Side-chain changes in an antibody Fv against an EIIB domain protein

The target is the phosphotransferase system EIIB component type 2/3 domain-containing protein: MQSKRKILVICALGYATSTMIKKTIEDFLKEKGISGWKVDAVGLNMSEGPVKDAAVIVSSLELNPKDYAVPIVNGISLISGINKEGALKEILELVQKAEAANG

The starting Fv, numbered sequentially along each chain, is: VH: EVQLLESGGGLVQPGGSLRLSCAASGFTFSDSDFSWVRQAPGKGLEWVSSIVSYDGKTYYADSVKGRFTISRDNSKNTLYLQMNSLRAEDTAVYYCARSSHDEYNNLLGMDVWGQGTTVTVSS VL: QAVLTQPASLSASPGASASLTCTLRSGIRVRFNFIYWYQQKPGSPPQYLLRYLTDSEKQQGSGVPSRFSGSKDASANAGILLISGLQSEDEADYYCMIGRGYGRVFGGGTKLTVL

Here is the predicted structure of the unmutated complex.
Amino acid sequence: MQSKRKILVICALGYATSTMIKKTIEDFLKEKGISGWKVDAVGLNMSEGPVKDAAVIVSSLELNPKDYAVPIVNGISLISGINKEGALKEILELVQKAEAANG
Amino acid sequence: EVQLLESGGGLVQPGGSLRLSCAASGFTFSDSDFSWVRQAPGKGLEWVSSIVSYDGKTYYADSVKGRFTISRDNSKNTLYLQMNSLRAEDTAVYYCARSSHDEYNNLLGMDVWGQGTTVTVSS
Amino acid sequence: QAVLTQPASLSASPGASASLTCTLRSGIRVRFNFIYWYQQKPGSPPQYLLRYLTDSEKQQGSGVPSRFSGSKDASANAGILLISGLQSEDEADYYCMIGRGYGRVFGGGTKLTVL
Repeated sequence: MQSKRKILVICALGYATSTMIKKTIEDFLKEKGISGWKVDAVGLNMSEGPVKDAAVIVSSLELNPKDYAVPIVNGISLISGINKEGALKEILELVQKAEAANG
Repeated sequence: EVQLLESGGGLVQPGGSLRLSCAASGFTFSDSDFSWVRQAPGKGLEWVSSIVSYDGKTYYADSVKGRFTISRDNSKNTLYLQMNSLRAEDTAVYYCARSSHDEYNNLLGMDVWGQGTTVTVSS
Repeated sequence: QAVLTQPASLSASPGASASLTCTLRSGIRVRFNFIYWYQQKPGSPPQYLLRYLTDSEKQQGSGVPSRFSGSKDASANAGILLISGLQSEDEADYYCMIGRGYGRVFGGGTKLTVL
């Protein structure tokens, strides 16, 4: 029973940007020894269903938080490299919180 | 200076074939996504096909799937649309269009359009 | 039912504002879709104007005057193109577009007449 062990990456049309963010997150989780998490990437226009299973959203877009039930991390830092470590730390904290909450 | 120029349009009988070309200049062709969009006489715009630079994947409107093939030749900075089994309803001006990306590689709208090439499918 | 519905025509006076609507089909929510807008003058290819998701996630096309702006009416499930300070050269056909899967769909277009 590992519902909501998913990080959903959302970009405009789901092409190259979301794939780059997805890979960056996957590599980071592997480096930290975290397993059991799925990282999916979708375009915004196909995100409505997938968000229901997500515990964390990472997006290159300025999404309206009122439209989502879970935290949204700024994915631009993962592409630009500026404050990349801060964004990854935020993701790690949210992942750890999600794992602890269902203890 | 950024330009797209379509060619290869003409008159063709139903069931026939044509290949459209779109010559690009003034930008890095291999980094861009491209689309074909058509407009029948007196009608609105209809998306036909797209090709993605990152992975080379192609996408088609249902009305042309199985009959049209989009392709690119990065060495010639040229986009193509191979149109087979043409029908009267394929009669239109065909535009090629470039999609650009913002500084975060998010897809923008189709920001550069060619002048169009006319395809007429008639007996 | 069309995916995107636009009124066929709209008229407004020079100097006034025009509000062009693009209504999404039931089952497709405007708040989860970028609305892209294009202008087309007779005998010319379309020209990209802007895209709009939210006030903080929007992009103006290169060289497009700031009097063109995007917004949404969530209660009507519609995207909106606002053109303020109308000029005679704004007389054109206007198309909205959204992504559908990995493809794209245009509205039927609105002919704006500036009288």

Every structure and change in binding here is a computed prediction, not a laboratory measurement.

Q: In VL, Arg31 forms a salt bridge with target Asp67, Ser56 grazes target Glu62, Glu57 contacts target Leu61 and the Glu62 backbone, and Tyr102 lies against target Tyr15 and Met46. With serine, arginine, asparagine and valine in their respective places, is predicted binding better, or not?

A: Not better; about unchanged, so the start remains the working design. The pose shifts and VL Val102 loses contact, while VL Arg56 gains a salt bridge to target Glu62. Gains and losses may cancel.

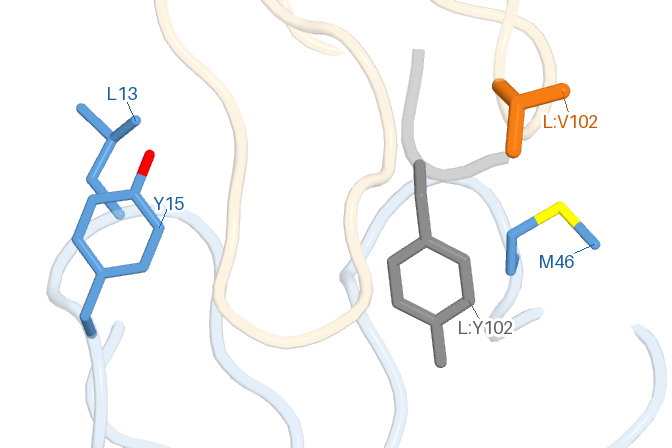
Valine (orange) in place of VL Tyr102 (gray), with target Leu13, Tyr15 and Met46 (blue). Dashes in these pictures mark polar contacts in a single prediction; the discussion ignores those that don't recur across predictions.

Q: This candidate has isoleucine in place of VL Phe32, which rests on target Glu48 and Asp67, and tyrosine in place of VL Glu57, beside target Leu61 and Glu62. What is the predicted effect on binding?

A: Negative. No reliable pose emerges, and neither change can be blamed alone.

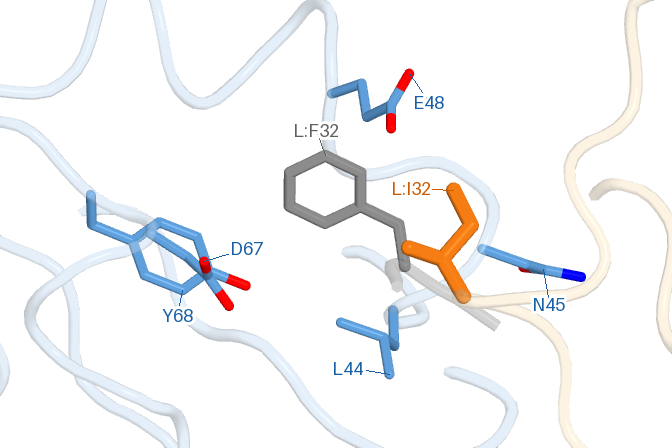
Isoleucine in place of VL Phe32, with target Glu48, Asp67 and Tyr68.

Q: What is the net effect of methionine in place of VL Arg51, a framework residue grazing target Ala12, with tryptophan in place of VL Glu57, which hydrogen-bonds to the target Glu62 backbone?

A: A net loss in predicted binding. The pose is too uncertain to show why.

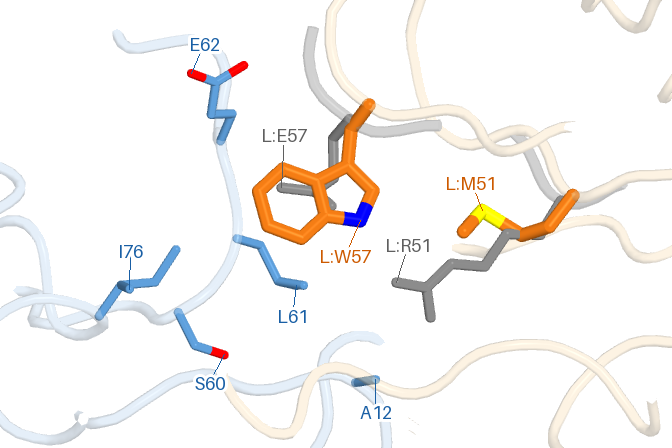
Tryptophan and methionine in place of VL Glu57 and Arg51, with target Ala12, Leu61 and Glu62.

Q: Take leucine in place of VL Asn33, which brushes target Asn45, and lysine in place of VL Glu57, against target Leu61. Is predicted binding better?

A: No, it's worse, with no dependable pose. All three losses so far replace VL Glu57, hinting that its contacts matter, though it never changes alone.

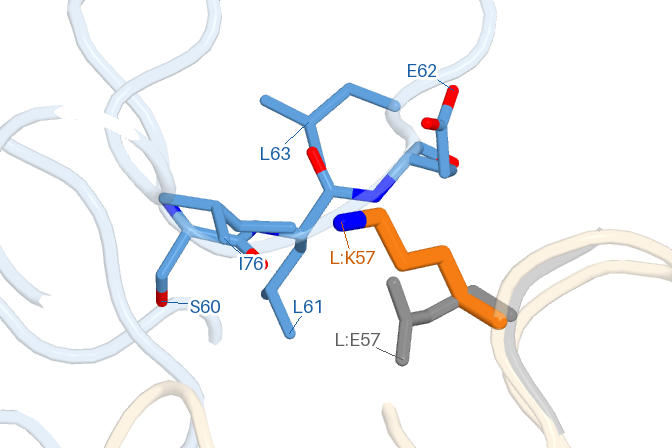
Lysine in place of VL Glu57, laid onto the earlier pose, with target Leu61 and Glu62.

Q: VH Leu107 touches target Leu13 and Tyr15, and VL Phe34 touches target Ala12, Leu44 and Leu61. What is the predicted effect on binding of valine in place of the leucine and tyrosine in place of the phenylalanine?

A: Positive, and this becomes the working design. VH Val107 keeps both partners, VL Tyr34 keeps only target Leu61, and VH Tyr104 reaches target Ser80. These contacts do not clearly explain the gain.

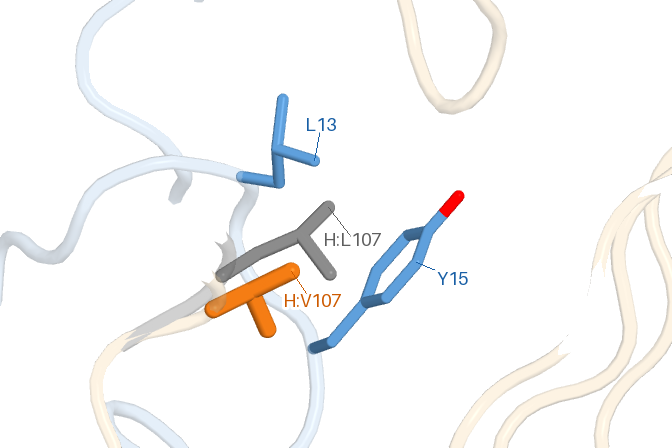
Valine in place of VH Leu107, with target Leu13 and Tyr15.

Q: VL Gly99 now only skims target Leu13 and Asn45. What is the net effect of histidine in its place?

A: A net loss in predicted binding. The pose is uncertain; perhaps these surroundings accommodate a ring poorly.

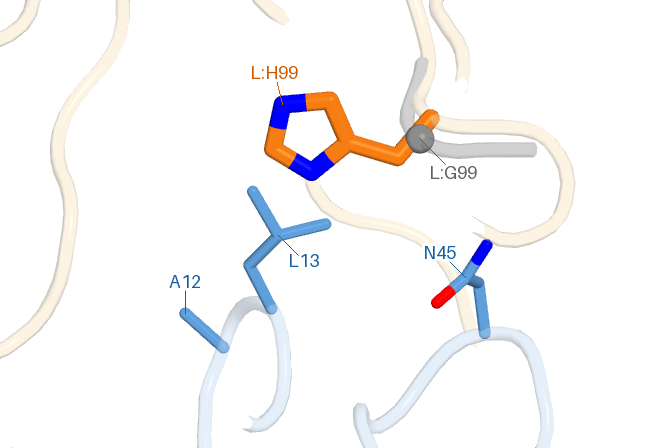
Histidine in place of VL Gly99, with target Ala12, Leu13 and Asn45.

Q: Consider tyrosine in place of VH Val52, and glycine, tyrosine and leucine in place of VL Arg31, Arg51 and Gly101. The old residues meet target Tyr15, Asp67, Ala12 (faintly) and Asn45, respectively. Is predicted binding better, or not?

A: Not. It's far worse, with no trustworthy pose. Crowding or the missing salt bridge could contribute.

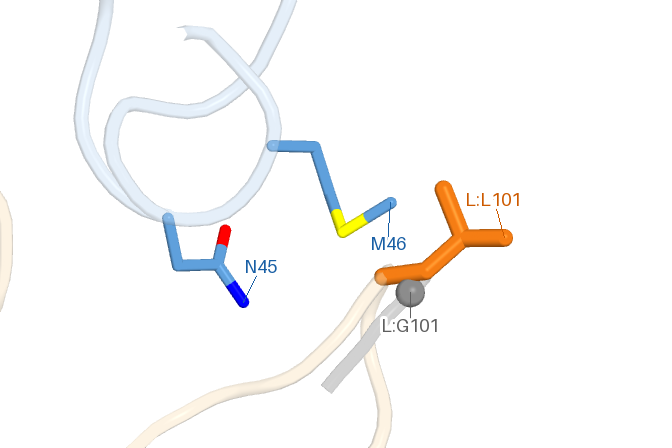
Leucine in place of VL Gly101, with target Asn45 and Met46.

Q: Now put glycine in place of VH Asn105, whose backbone bonds to target Thr17, and histidine in place of VL Gly99, near target Leu13 and Asn45. Also restore leucine in place of VH Val107, on target Leu13 and Tyr15, and phenylalanine in place of VL Tyr34, on target Leu61. What is the predicted effect on binding?

A: Strongly positive, and all four changes enter the working design. VL His99 presses on target Leu13 and makes a backbone hydrogen bond to target Asn45. VL Phe34 regains target Ala12 and Leu44, and VH Asn106 trades a bond to the target backbone at Ser60 for one at Ala12. VH Leu107 holds target Leu13, while VH Gly105 scarcely reaches target Thr17.

The same histidine loses on its own, so its value seems to depend on context. Glycine may let the VH loop settle differently, but no single change can take the credit.

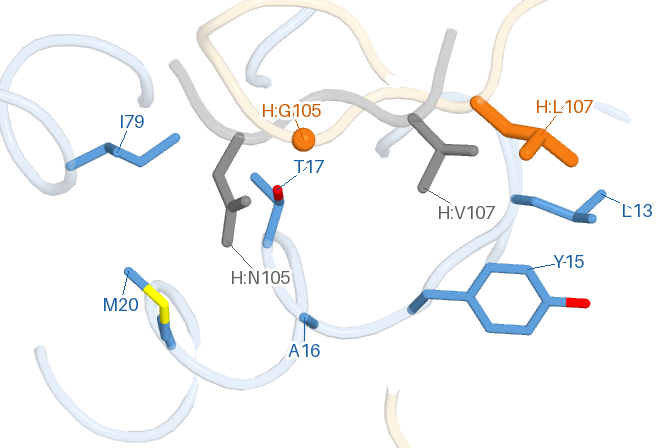
Leucine and glycine in place of VH Val107 and Asn105, with target Leu13, Tyr15 and Thr17.

Q: VH Tyr104 contacts target Ile76 and Thr17, VL Thr54 and Ser56 graze target Glu62, and VL Glu57 holds target Leu61 and Glu62. What is the net effect of histidine, leucine, methionine and arginine in their respective places?

A: A net loss in predicted binding. VL Leu54 reaches target Leu63 and VH His104 keeps target Ile76, but losing hydrogen bonds to target Thr17 and Glu62 may count for more.

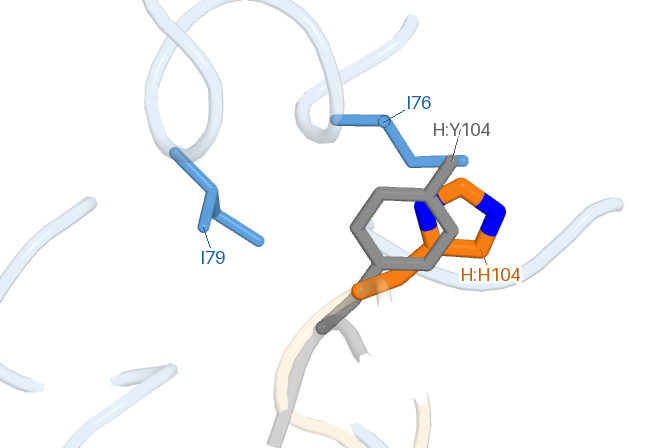
Histidine in place of VH Tyr104, with target Ile76 and Ile79.

Q: Is predicted binding better with aspartate in place of VL Asn33, which lightly touches target Asn45?

A: No, it's far worse, and the pose is unreliable. The two side chains are similar in size, so the added negative charge or lost hydrogen-bond donor is the likely cause.

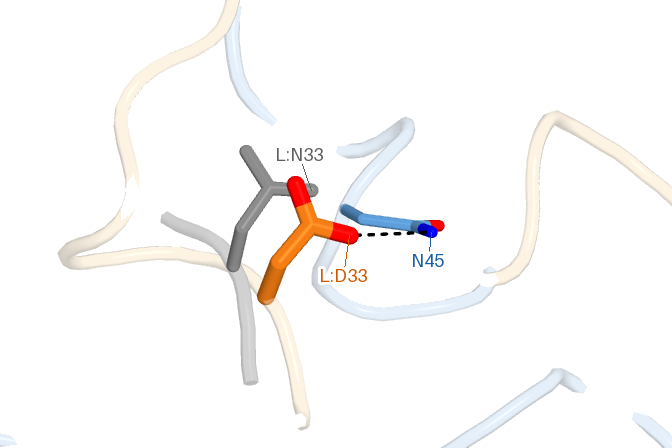
Aspartate in place of VL Asn33, with target Asn45.

Q: VH Tyr104 leans on target Ile76 and bonds through its backbone to target Thr17. With methionine in its place, what is the predicted effect on binding?

A: Negative. Methionine keeps both contacts and adds target Ile79, but VH Asn106 loses its bond to target Ala12. The tyrosine may help position the loop.

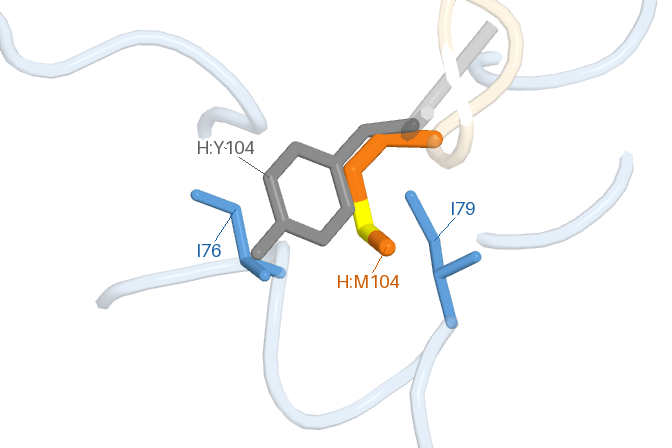
Methionine in place of VH Tyr104, with target Ile76 and Ile79.

Q: In VL, Phe32 covers target Glu48, Asp67 and Tyr68, Thr54 grazes target Glu62, Glu57 holds target Leu61 and Glu62, and His99 meets target Leu13 and Asn45. What is the net effect of lysine, serine, asparagine and tyrosine in their respective places?

A: A large net loss in predicted binding. No credible pose remains, possibly because several contact patches are disturbed together.

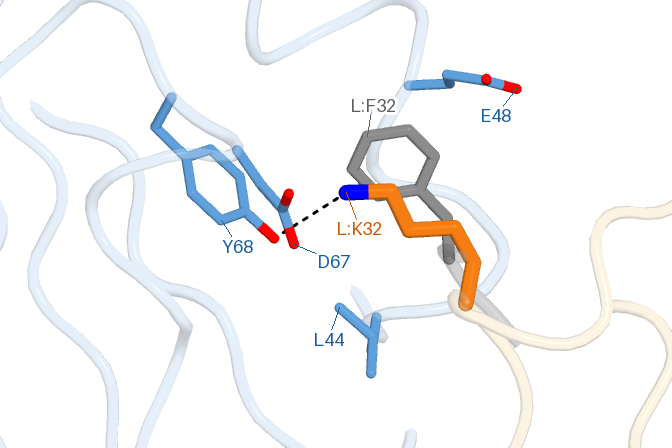
Lysine in place of VL Phe32, with target Glu48, Asp67 and Tyr68.

Q: VL Arg29 forms a salt bridge with target Glu48. Put tyrosine in its place, with arginine, histidine and tyrosine in place of VL Phe32, Thr54 and His99, whose partners are as just described. Is predicted binding better, or not?

A: Not. It's worse. VL Arg32 pairs with target Glu48 and VL His54 bonds to target Glu62, but VL Tyr99 loses target Leu13, and VL Arg31 leaves target Asp67 for Glu48. The new polar contacts apparently fail to repay what is lost.

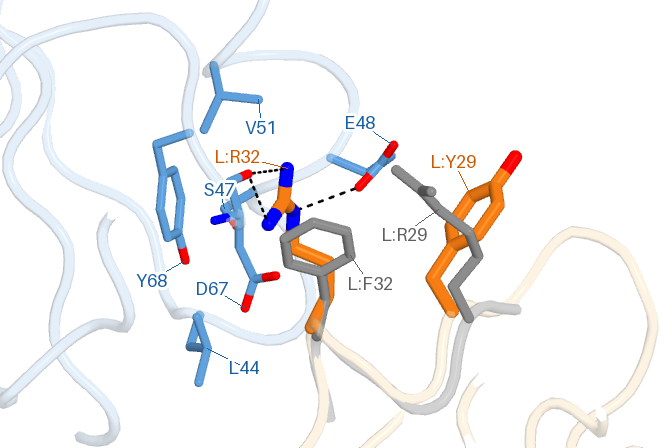
Arginine and tyrosine in place of VL Phe32 and Arg29, with target Glu48, Asp67 and Tyr68.

Q: In VH, Asp33 has no steady partner, Val52 touches target Tyr15, and Tyr104 meets target Thr17 and Ile76. VL Tyr102 spans target Leu13, Tyr15 and Met46. What is the predicted effect on binding of glutamine, tryptophan, phenylalanine and leucine in their respective places?

A: Strongly negative. VH Trp52 adds target Leu13, but VL Leu102 keeps only that residue, and hydrogen bonds to target Thr17 and Ala12 disappear. Both losses plausibly contribute.

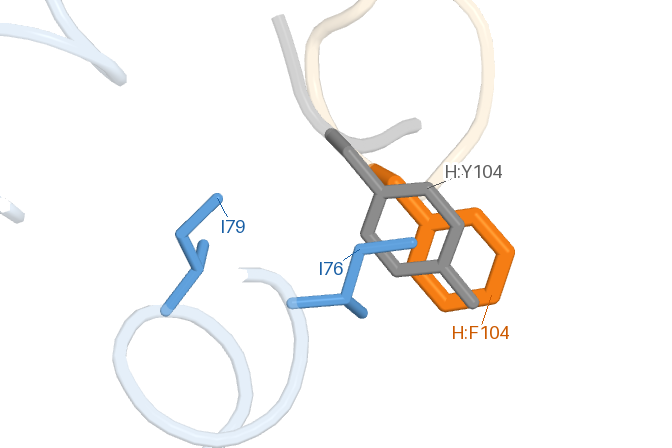
Phenylalanine in place of VH Tyr104, with target Ile76 and Ile79.

Q: What is the net effect of glutamate in place of VH Asn106, which hydrogen-bonds to target Ser60 and the Ala12 backbone?

A: Essentially none on predicted binding, so asparagine stays. Glutamate keeps both bonds and adds contacts with target Cys11 and Thr17, perhaps offset by the cost of burying a charge.

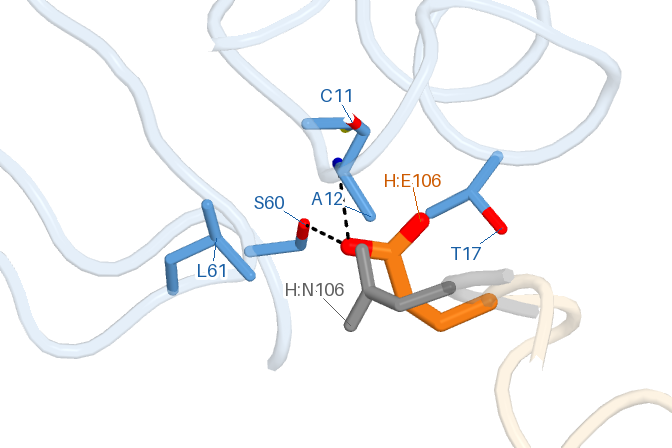
Glutamate in place of VH Asn106, with target Cys11, Ala12, Thr17 and Ser60.

Q: VL Arg29 lies against target Glu48 and pairs with its charge. Is predicted binding better with serine in its place, or not?

A: Better, yes, and serine joins the working design. It hardly reaches target Glu48, so the contacts do not explain the gain. A salt bridge can be worth little once the costs of shedding water and restraining a long side chain are paid.

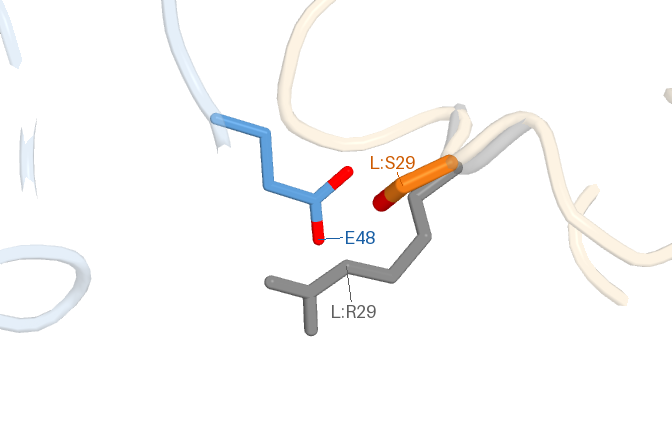
Serine in place of VL Arg29, with target Glu48.

Q: VL Tyr102 now rests on target Leu13 and Met46. What is the predicted effect on binding of proline in its place?

A: Strongly negative. Proline makes no lasting target contact. Losing the ring probably uncovers this hydrophobic patch, and proline may also distort the loop.

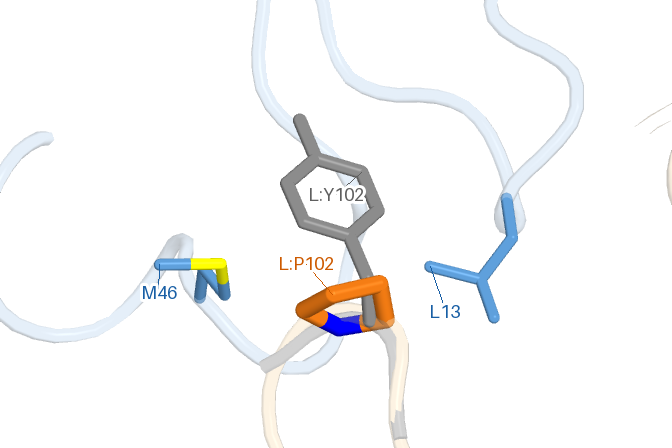
Proline in place of VL Tyr102, with target Leu13 and Met46.

The best candidate overall has glycine in place of VH Asn105, serine in place of VL Arg29 and histidine in place of VL Gly99. Its predicted binding is far better than the start's, with a moderately confident interface.

Its sequence is: VH: EVQLLESGGGLVQPGGSLRLSCAASGFTFSDSDFSWVRQAPGKGLEWVSSIVSYDGKTYYADSVKGRFTISRDNSKNTLYLQMNSLRAEDTAVYYCARSSHDEYGNLLGMDVWGQGTTVTVSS VL: QAVLTQPASLSASPGASASLTCTLRSGISVRFNFIYWYQQKPGSPPQYLLRYLTDSEKQQGSGVPSRFSGSKDASANAGILLISGLQSEDEADYYCMIHRGYGRVFGGGTKLTVL

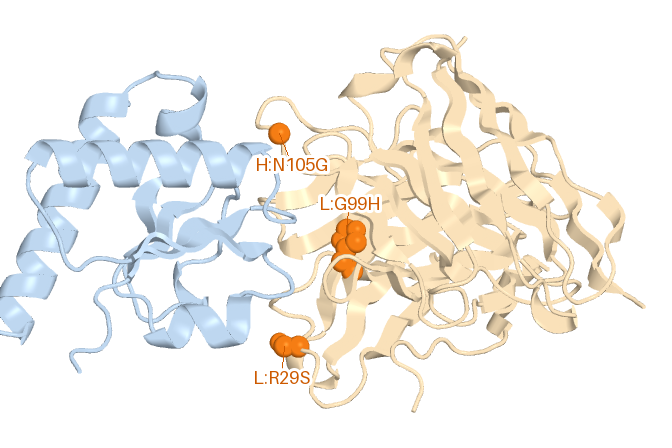
The final complex, with the target pale blue, the binder pale orange and side chains that differ from the start as orange spheres.

Against this target, the predictions favor rings and nonpolar side chains over the hydrophobic surface. VL Tyr102, VL His99 and VH Leu107 gather around target Leu13, and VL Phe34 covers target Ala12, Leu44 and Leu61. VH Val52 meets target Tyr15, and VH Tyr104 meets target Ile76. The histidine is favored only in company with VH Gly105, VH Leu107 and VL Phe34.

They also favor keeping hydrogen bonds from VH position 106, as asparagine or glutamate, to target Ala12 and Ser60, from VL Glu57 to the target Glu62 backbone, and from the backbone of VL His99 and Gly101 to target Asn45. Near target Glu48 and Asp67, they prefer a small VL Ser29, an aromatic VL Phe32 and a positive VL Arg31.

They disfavor aspartate at VL 33, proline at VL 102 and methionine at VH 104. Less certainly, since these changes come in groups, they disfavor replacing VL Phe32 or Glu57. Extra contacts or salt bridges alone do not ensure better predicted binding.